Target, a diguanylate cyclase from Candidatus Thiodiazotropha endolucinida (possibly one domain of it): MIGITLITSLSQRLSASYKKMHQQSIIDALTGIPNRRHFIDRLLAEYRRASRNSTALTLMICDIDYFKLYNDSLGHLEGDECLVKVAKTIHSSLQRGGDLCARYGGEEFIIILPNTDLNGGEKVARRIKQDIAALAIPHPNSPVGEHLTLSIGVATEAHDYPSQYKLIKRADDALYRSKQLGRNRIEIDAHDHSVSASSEIVVLQDKINQPG
Starting binder, a nanobody of 125 residues, numbered sequentially along the chain: QVQLVESGGGLVQTGGSLRLSCAASGRTSSIGAMGWFRQAPGKEREFVSSINSIDGSTFYANSVKGRFTISRDNAKNTVYLQMNSLKAEDTAVYYCAADRFPGLRLRSPDRADYWGQGTQVTVSS

Co-folded model of the target and the binder:
Amino acid sequence: MIGITLITSLSQRLSASYKKMHQQSIIDALTGIPNRRHFIDRLLAEYRRASRNSTALTLMICDIDYFKLYNDSLGHLEGDECLVKVAKTIHSSLQRGGDLCARYGGEEFIIILPNTDLNGGEKVARRIKQDIAALAIPHPNSPVGEHLTLSIGVATEAHDYPSQYKLIKRADDALYRSKQLGRNRIEIDAHDHSVSASSEIVVLQDKINQPG
Amino acid sequence: QVQLVESGGGLVQTGGSLRLSCAASGRTSSIGAMGWFRQAPGKEREFVSSINSIDGSTFYANSVKGRFTISRDNAKNTVYLQMNSLKAEDTAVYYCAADRFPGLRLRSPDRADYWGQGTQVTVSS
């Protein structure tokens, strides 16, 4: 009786300690949303699942426009509060339990949308942008407007799954394009290389179907 | 784990050239992008240039476009920064940086997972 009770108590304490350490390793301490490590692990799992099931996977990268200027103007305490508000708002804009928003670092957030095609991804990106705009967070020294805004890059994998790293790169290139085009906008990867690859796949399939 | 070692810094006159090197060792297969940041006295560390390991694409800060060229020697796991037409405002400690997640552009210090110890570049008139 006493020995069984001790073993049960130790097991409960070890389980609680493990859970706390695990949460600290996957959650961003400031914003309370998933951190960079959580994102990396989750993207690998979701990409493998999408590849196996031939399902669409959408990735978004969001960046707060002129956030360094925000901090320089209002101080780092206000900047931290801003990051918390933005993180919570992006998280609330995601409606499905399988979606993930993570803080990658600084003012950057990355979103994973499983089972989501390009049109669905664009819809979610617009909702995020609208929800951030509705916060009306003052950013008086911003070159792009009176309130805090986001730049967003979107990419989708739906037909060919060469690597999750290429998907990330396409989303990041789209984000960079958003910044080049004036910020405060959504840019979507056109996936033009996928159209070219589809043409090559048709030619390859003809060769495979021979030889008679 | 990855170690980054910079070399090639020094004193150069305005208009001159300098070539920085950054040799990577350790688990180099996990490196996504490599690049350069710089920190002038009293300023924050700023992006200079990066090169992506997946497709070799290169990126430059506006202040160095046309003057600096980043390149890579995959056999040596080494990245180079050729700095031409140097100006006084290029004076800084130059840091090599790398991230561990291929695909993301190394465009801010927050994206870097590994840092070198830095090499001083001084441009005098």

Diguanylate cyclases make the bacterial messenger cyclic di-GMP, and their signature GGEEF motif falls here at target G105 to F109. The site examined included that motif and the surfaces beside it. Target R36, R37, F39 and I40 lay on one helix, and Y165, I168, K169, D172, Y176 and K179 on another. Between them, strand residues I61, Y104 and I110 offered a greasy and aromatic patch, while D63, E107, E108 and D172 supplied negative charge.

The starting binder met this surface mostly through CDR3. Its F101 sat against target F39, I40, L43, Y165 and I168, its P102 against Y165, and its L104 against Y104, I168 and D172. Binder R107 and R111 formed salt bridges with target acids, and binder D113 formed one with target R36. From CDR2, I54 touched Y165 and K166, and D55 paired with K169. All structures and binding outcomes below are computed; nothing was measured, and whether any of these designs binds is unknown.

The first variant carried I54M. With I54M in place, the binder appeared to match the working design in predicted binding, so the start was kept. I54 in CDR2 had rested on target Y165 and K166; M54 kept both contacts and added K169. Exchanging one hydrophobic side chain for another of similar size probably changed too little to matter.

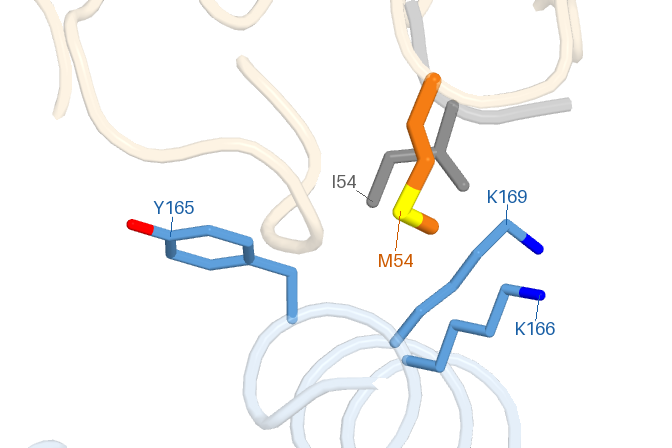
Close-up of I54M, with the old side chain in gray, the new one in orange and target residues Y165, K166 and K169 in blue. Only one of the repeated predictions is pictured each time, with dashes for its possible hydrogen bonds; the text counts only contacts that most of the models share.

The next variant, also built on the start, combined I54M + D99I + L104F. With these three replacements, predicted binding improved greatly, and all three were carried forward. M54 again reached Y165, K166 and K169. In CDR3, D99 had made no steady contact, and I99 only grazed target Y104. L104 had touched Y104, I168 and D172, whereas F104 lay against F39, Y104, I110 and I168. The larger aromatic ring plausibly suited that greasy patch, but D99I and L104F were not separated, so the gain can't be assigned to either.

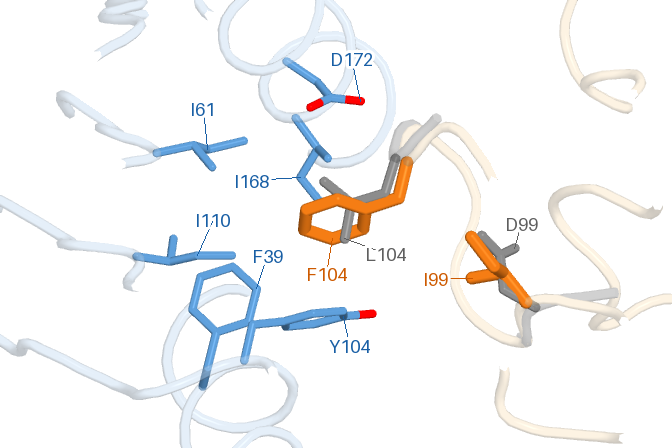
Close-up of L104F and D99I beside target residues F39, I61, Y104, I110, I168 and D172.

D113W was then tried near the end of CDR3. My guess is that D113W strengthened binding, since the prediction placed it plainly ahead, and W113 joined the working design. D113 had held target R36 through a salt bridge. W113 gave that up, but packed on R36 and hydrogen-bonded to Y104. A broad aromatic side chain can rest well against an arginine, which may have repaid the lost charge pairing. The model also lost a backbone hydrogen bond from binder R111 to R36 and brought binder R100 near the like-charged R37, so the gain was not without costs.

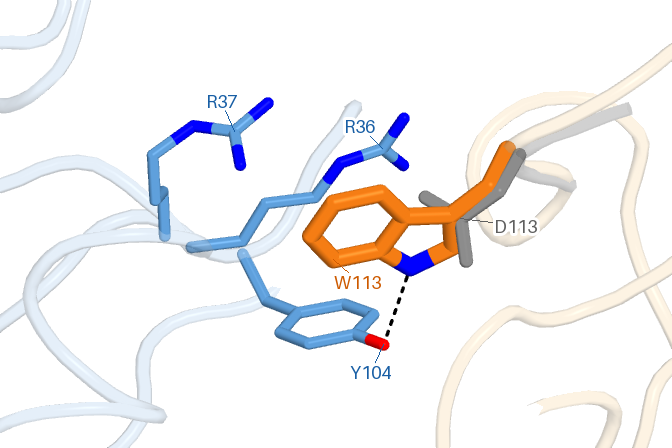
Close-up of D113W beside target residues R36, R37 and Y104.

The following variant joined F101L + D110S + W113Y. Honestly, the triple mutant looked like a step backward in the predictions, clearly though not drastically, and none of it was kept. L101 still reached I40 and Y165, and also touched F39 and I168. S110 kept the backbone hydrogen bond to R36 but lost contact with G106. Y113 still packed on R36 without the hydrogen bond to Y104 that W113 had made. That loss may have contributed, though the three replacements can't be told apart.

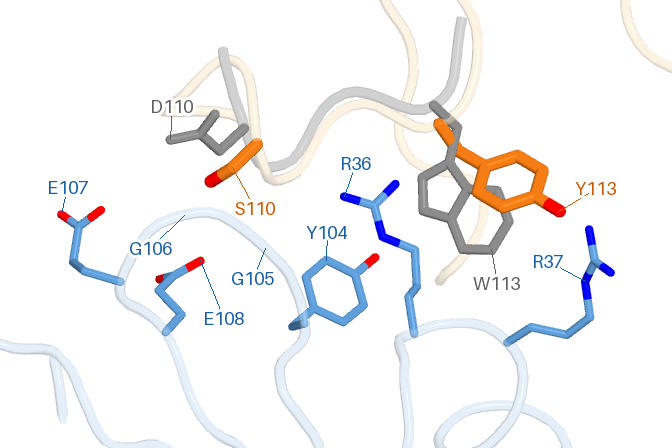
Close-up of D110S and W113Y beside target residues R36, R37, Y104, G105, G106, E107 and E108.

G32A + R111Q + W113D came next, one replacement in CDR1 and two in CDR3. With these in place, the binder appeared to underperform the working design by a wide margin in predicted binding, and W113 and its partners were retained. G32 had made no steady contact. R111 had packed on Y104 and E108 and paired with the acids E108 and D172, while W113 had engaged R36 and Y104. The model could not place this variant reliably, so its new contacts can't be read. Glutamine's lack of charge would have cost the salt bridges, a likely but unisolated part of the loss.

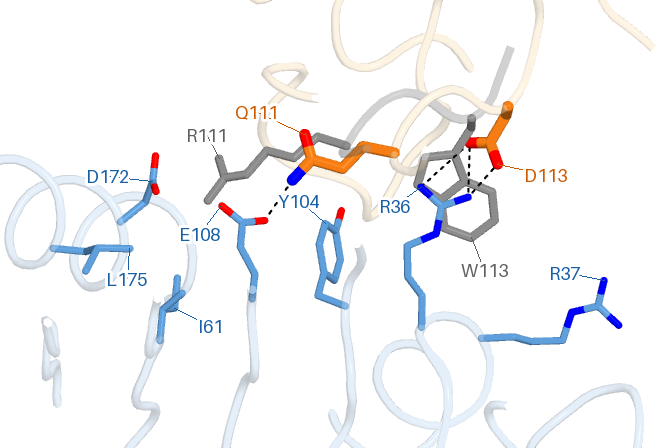
Close-up of R111Q and W113D beside target residues R36, R37, I61, Y104, E108, D172 and L175.

D110Q was tested alone. With D110Q, predicted binding held steady, and D110 stayed in the working design. The aspartate sat near the like-charged target E107, contacted G105 and G106, and hydrogen-bonded to R36 through its backbone. Q110 kept all of those contacts and removed the charge clash. Relieving that repulsion evidently counted for little in the prediction, perhaps because the backbone contact mattered more than the side chain.

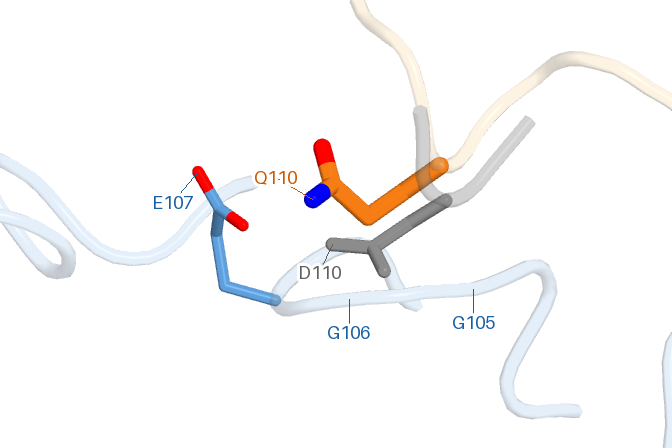
Close-up of D110Q beside target residues G105, G106 and E107.

R111N put a short, neutral side chain in place of the CDR3 arginine. My guess is that R111N weakened binding severely, as the predicted loss was large, and R111 was kept. The arginine had packed on Y104 and E108 and formed salt bridges with E108 and D172. No trustworthy placement emerged for the variant, but asparagine can't supply the positive charge those two acids had been paired with. As a single replacement, it tied the predicted loss to this position.

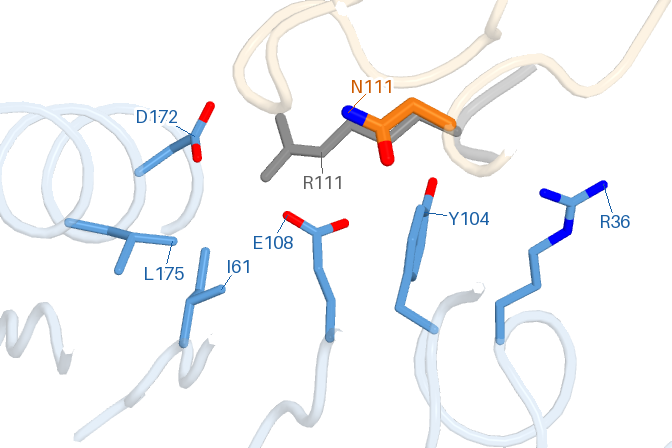
Close-up of R111N, laid onto the earlier design's pose, beside target residues R36, I61, Y104, E108, D172 and L175.

P102I + G103M + A112W altered three CDR3 positions together. Honestly, this mutant looked like a large step backward in predicted binding, and it was dropped. P102 had packed on Y165, G103 had lightly brushed the helix around it, and A112 had hydrogen-bonded to R36 through its backbone. In the model the binder settled differently: I102 made a backbone hydrogen bond to Y104, M103 packed on I40, Y165 and I168, and W112 found no steady contact. The added bulk may have displaced the loop, though which replacement did so is unclear.

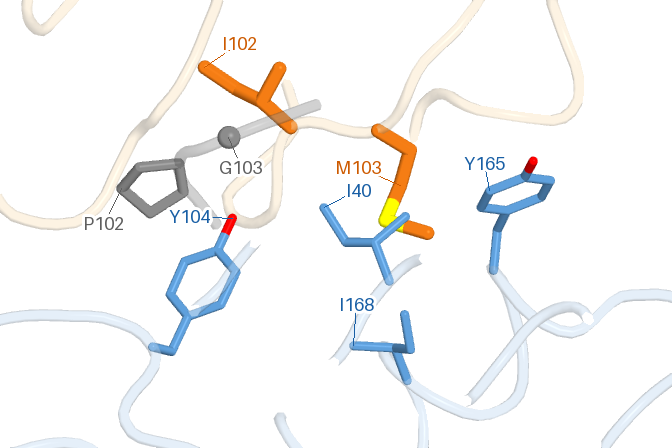
Close-up of G103M and P102I, with the old binder laid onto the new pose, beside target residues I40, Y104, Y165 and I168.

Another variant combined D55P + F101Y + R111F. With these replacements in place, the binder appeared to fall far below the working design in predicted binding, which therefore stood. D55 had paired with K169, F101 had packed on I40 and Y165, and R111 had bridged E108 and D172. The modelled placement was too uncertain to show what replaced those contacts. Phenylalanine can't pair with acids, so R111F offers a likely partial explanation, while the effects of D55P and F101Y remain unresolved.

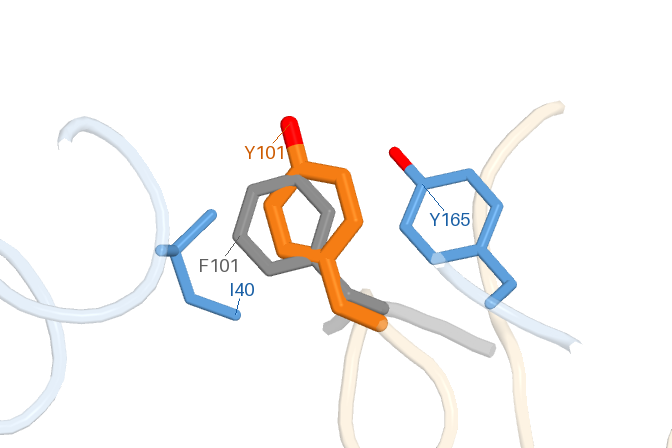
Close-up of F101Y, laid onto the earlier design's pose, beside target residues I40 and Y165.

M54K + R107E + D110S changed charge at all three positions. With this set, predicted binding held about level, and the working design was left as it was. K54 lost the steady contacts M54 had made with Y165 and K166, and the salt bridge from D55 to K169 vanished too. E107 in the binder gave up R107's salt bridges with E108 and D172, keeping only a slight touch on Y176. S110 preserved the backbone hydrogen bond to R36. The contacts alone do not explain why so many losses cost so little.

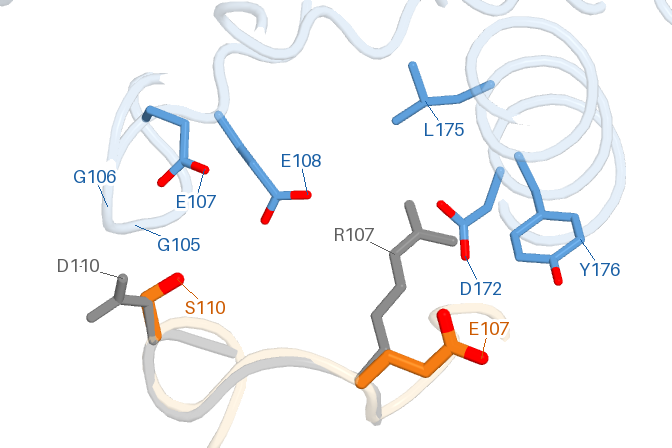
Close-up of D110S and R107E beside target residues G105, G106, E107, E108, D172, L175 and Y176.

D55Y + P102W + D110Q followed. My guess is that this combination weakened binding badly, given the large predicted drop, and nothing from it was retained. D55 had paired with K169, P102 had packed on Y165, and D110 had held R36 through its backbone. No dependable placement was available for the new side chains. D110Q had been tolerated alone, so suspicion falls on D55Y, P102W or their combination; tryptophan is far bulkier than proline and may not have fitted.

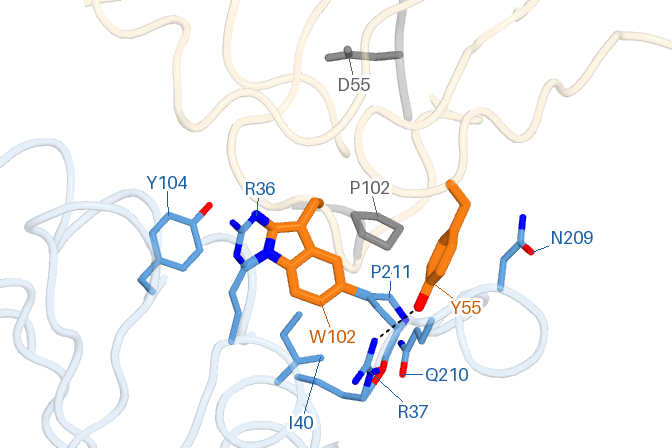
Close-up of P102W and D55Y beside target residues R36, R37, I40, Y104, N209, Q210 and P211.

P102W + A112Y + W113E again placed tryptophan at 102. Honestly, the mutant looked like a major step backward in predicted binding, and the working design was unchanged. P102 had met Y165, A112 had bonded to R36 through its backbone, and W113 had packed on R36 and hydrogen-bonded to Y104. The model gave no reliable view of the replacements. Large side chains at 102 and 112 may have crowded the loop, while W113E removed an aromatic ring; the shares can't be divided.

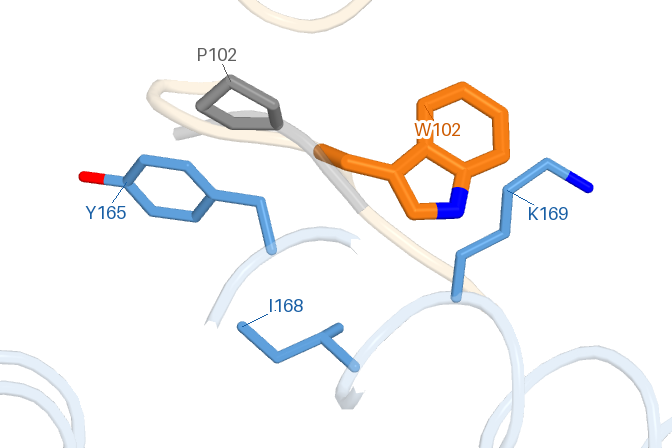
Close-up of P102W, laid onto the earlier design's pose, beside target residues Y165, I168 and K169.

P102F + G103M + F104L concentrated its changes in three neighboring positions. With them in place, the binder appeared to do much worse than the working design in predicted binding, so P102, G103 and F104 remained. F104 had filled the patch formed by F39, I61, Y104, I110 and I168, with P102 on Y165 and G103 only lightly involved. The new arrangement could not be modelled with confidence. Leucine offers less surface than phenylalanine and no ring, which may have hurt, but the neighboring changes blur the cause.

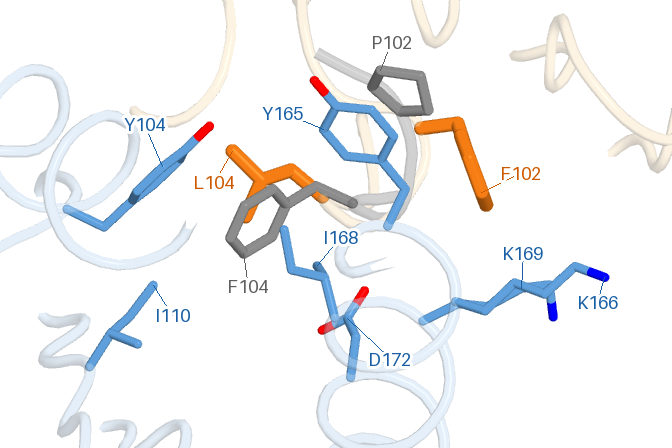
Close-up of F104L and P102F, laid onto the earlier design's pose, beside target residues Y104, I110, Y165, K166, I168, K169 and D172.

P102F was then examined by itself. With P102F alone, predicted binding weakened greatly, and P102 was kept. The proline had packed on Y165. F102 instead packed on R36 and Y104, with a backbone hydrogen bond to Y104, and the whole binder sat differently in the model. The bulkier ring was probably incompatible with the earlier fit, and its new contacts did not make up for the shift.

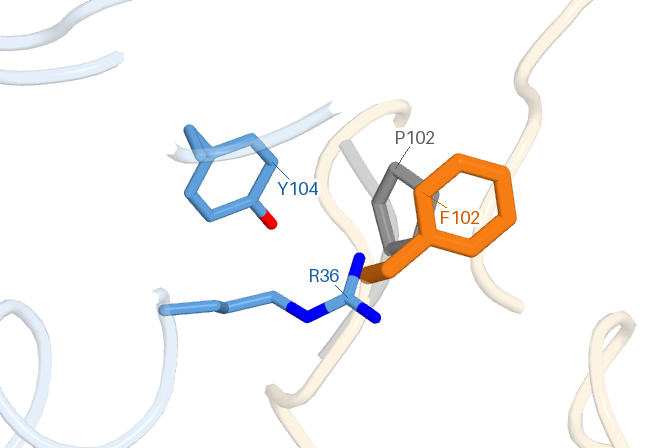
Close-up of P102F, with the old binder laid onto the new pose, beside target residues R36 and Y104.

R107N removed a positive charge from CDR3. My guess is that R107N left binding unchanged, as the prediction showed no clear difference, and R107 stayed. The arginine had paired with E108 and D172 while lying near the like-charged K179. N107 only skimmed Y176. Losing the attraction and the repulsion together may have roughly balanced out.

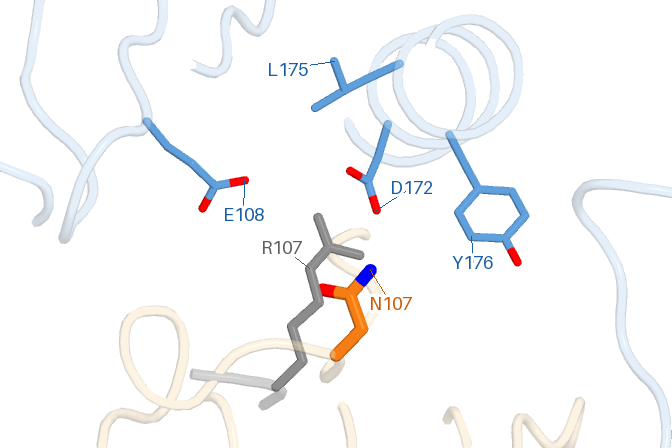
Close-up of R107N beside target residues E108, D172, L175 and Y176.

I31L made a small hydrophobic swap in CDR1. Honestly, the I31L mutant looked like an improvement, plainly ahead in predicted binding, and L31 was adopted. Neither I31 nor L31 made steady contact with the target. The model also lost the close approach of binder R100 to target R37, but R107N had shown the same change without a gain. The contacts therefore leave the result unexplained.

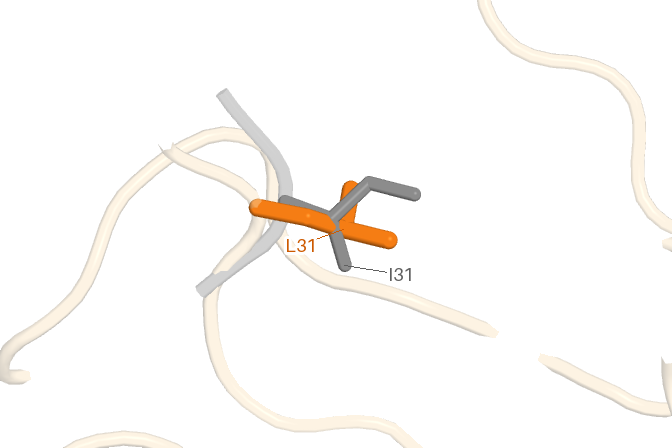
Close-up of I31L, where no target residue lies close enough to be drawn.

The best design overall thus carried I31L + I54M + D99I + L104F + D113W, and was predicted to bind far better than the start: QVQLVESGGGLVQTGGSLRLSCAASGRTSSLGAMGWFRQAPGKEREFVSSINSMDGSTFYANSVKGRFTISRDNAKNTVYLQMNSLKAEDTAVYYCAAIRFPGFRLRSPDRAWYWGQGTQVTVSS

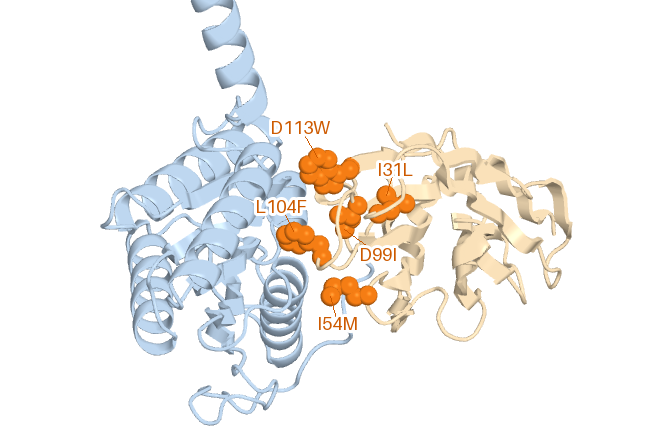
The whole final complex, with the target in pale blue, the binder in pale orange and the side chains that differ from the start as orange spheres.

Taken together, the predictions favor a binder that anchors itself through CDR3. Position 111 wants a positively charged arginine facing target E108 and D172: asparagine alone was predicted to be very costly, and the variants with glutamine or phenylalanine fared no better. Position 102 wants its compact proline against Y165. Phenylalanine alone shifted the predicted pose and cost much, and every combination placing isoleucine, tryptophan or phenylalanine there also fell far behind.

Position 104 appears to favor an aromatic ring over the patch of F39, I61, Y104, I110 and I168, though its changes always came with others. Position 113 favored tryptophan over aspartate in a direct test, with R36 and Y104 as its partners; tyrosine, aspartate and glutamate there appeared only in losing combinations. Phenylalanine at 101 is a sensible choice against I40 and Y165, but its replacements were never isolated.

Some positions looked forgiving. Position 110 accepted glutamine while its backbone still held R36, position 107 did not need its arginine, and position 54 accepted isoleucine or methionine. The salt bridge from D55 to K169 has uncertain value, since its replacements failed only in company and one variant lost the bridge without a predicted penalty. The main things to avoid are removing the charge at 111 and adding bulk at 102. The gain from L31 is a reminder that a residue away from the interface can still shift a prediction for reasons the contacts do not reveal.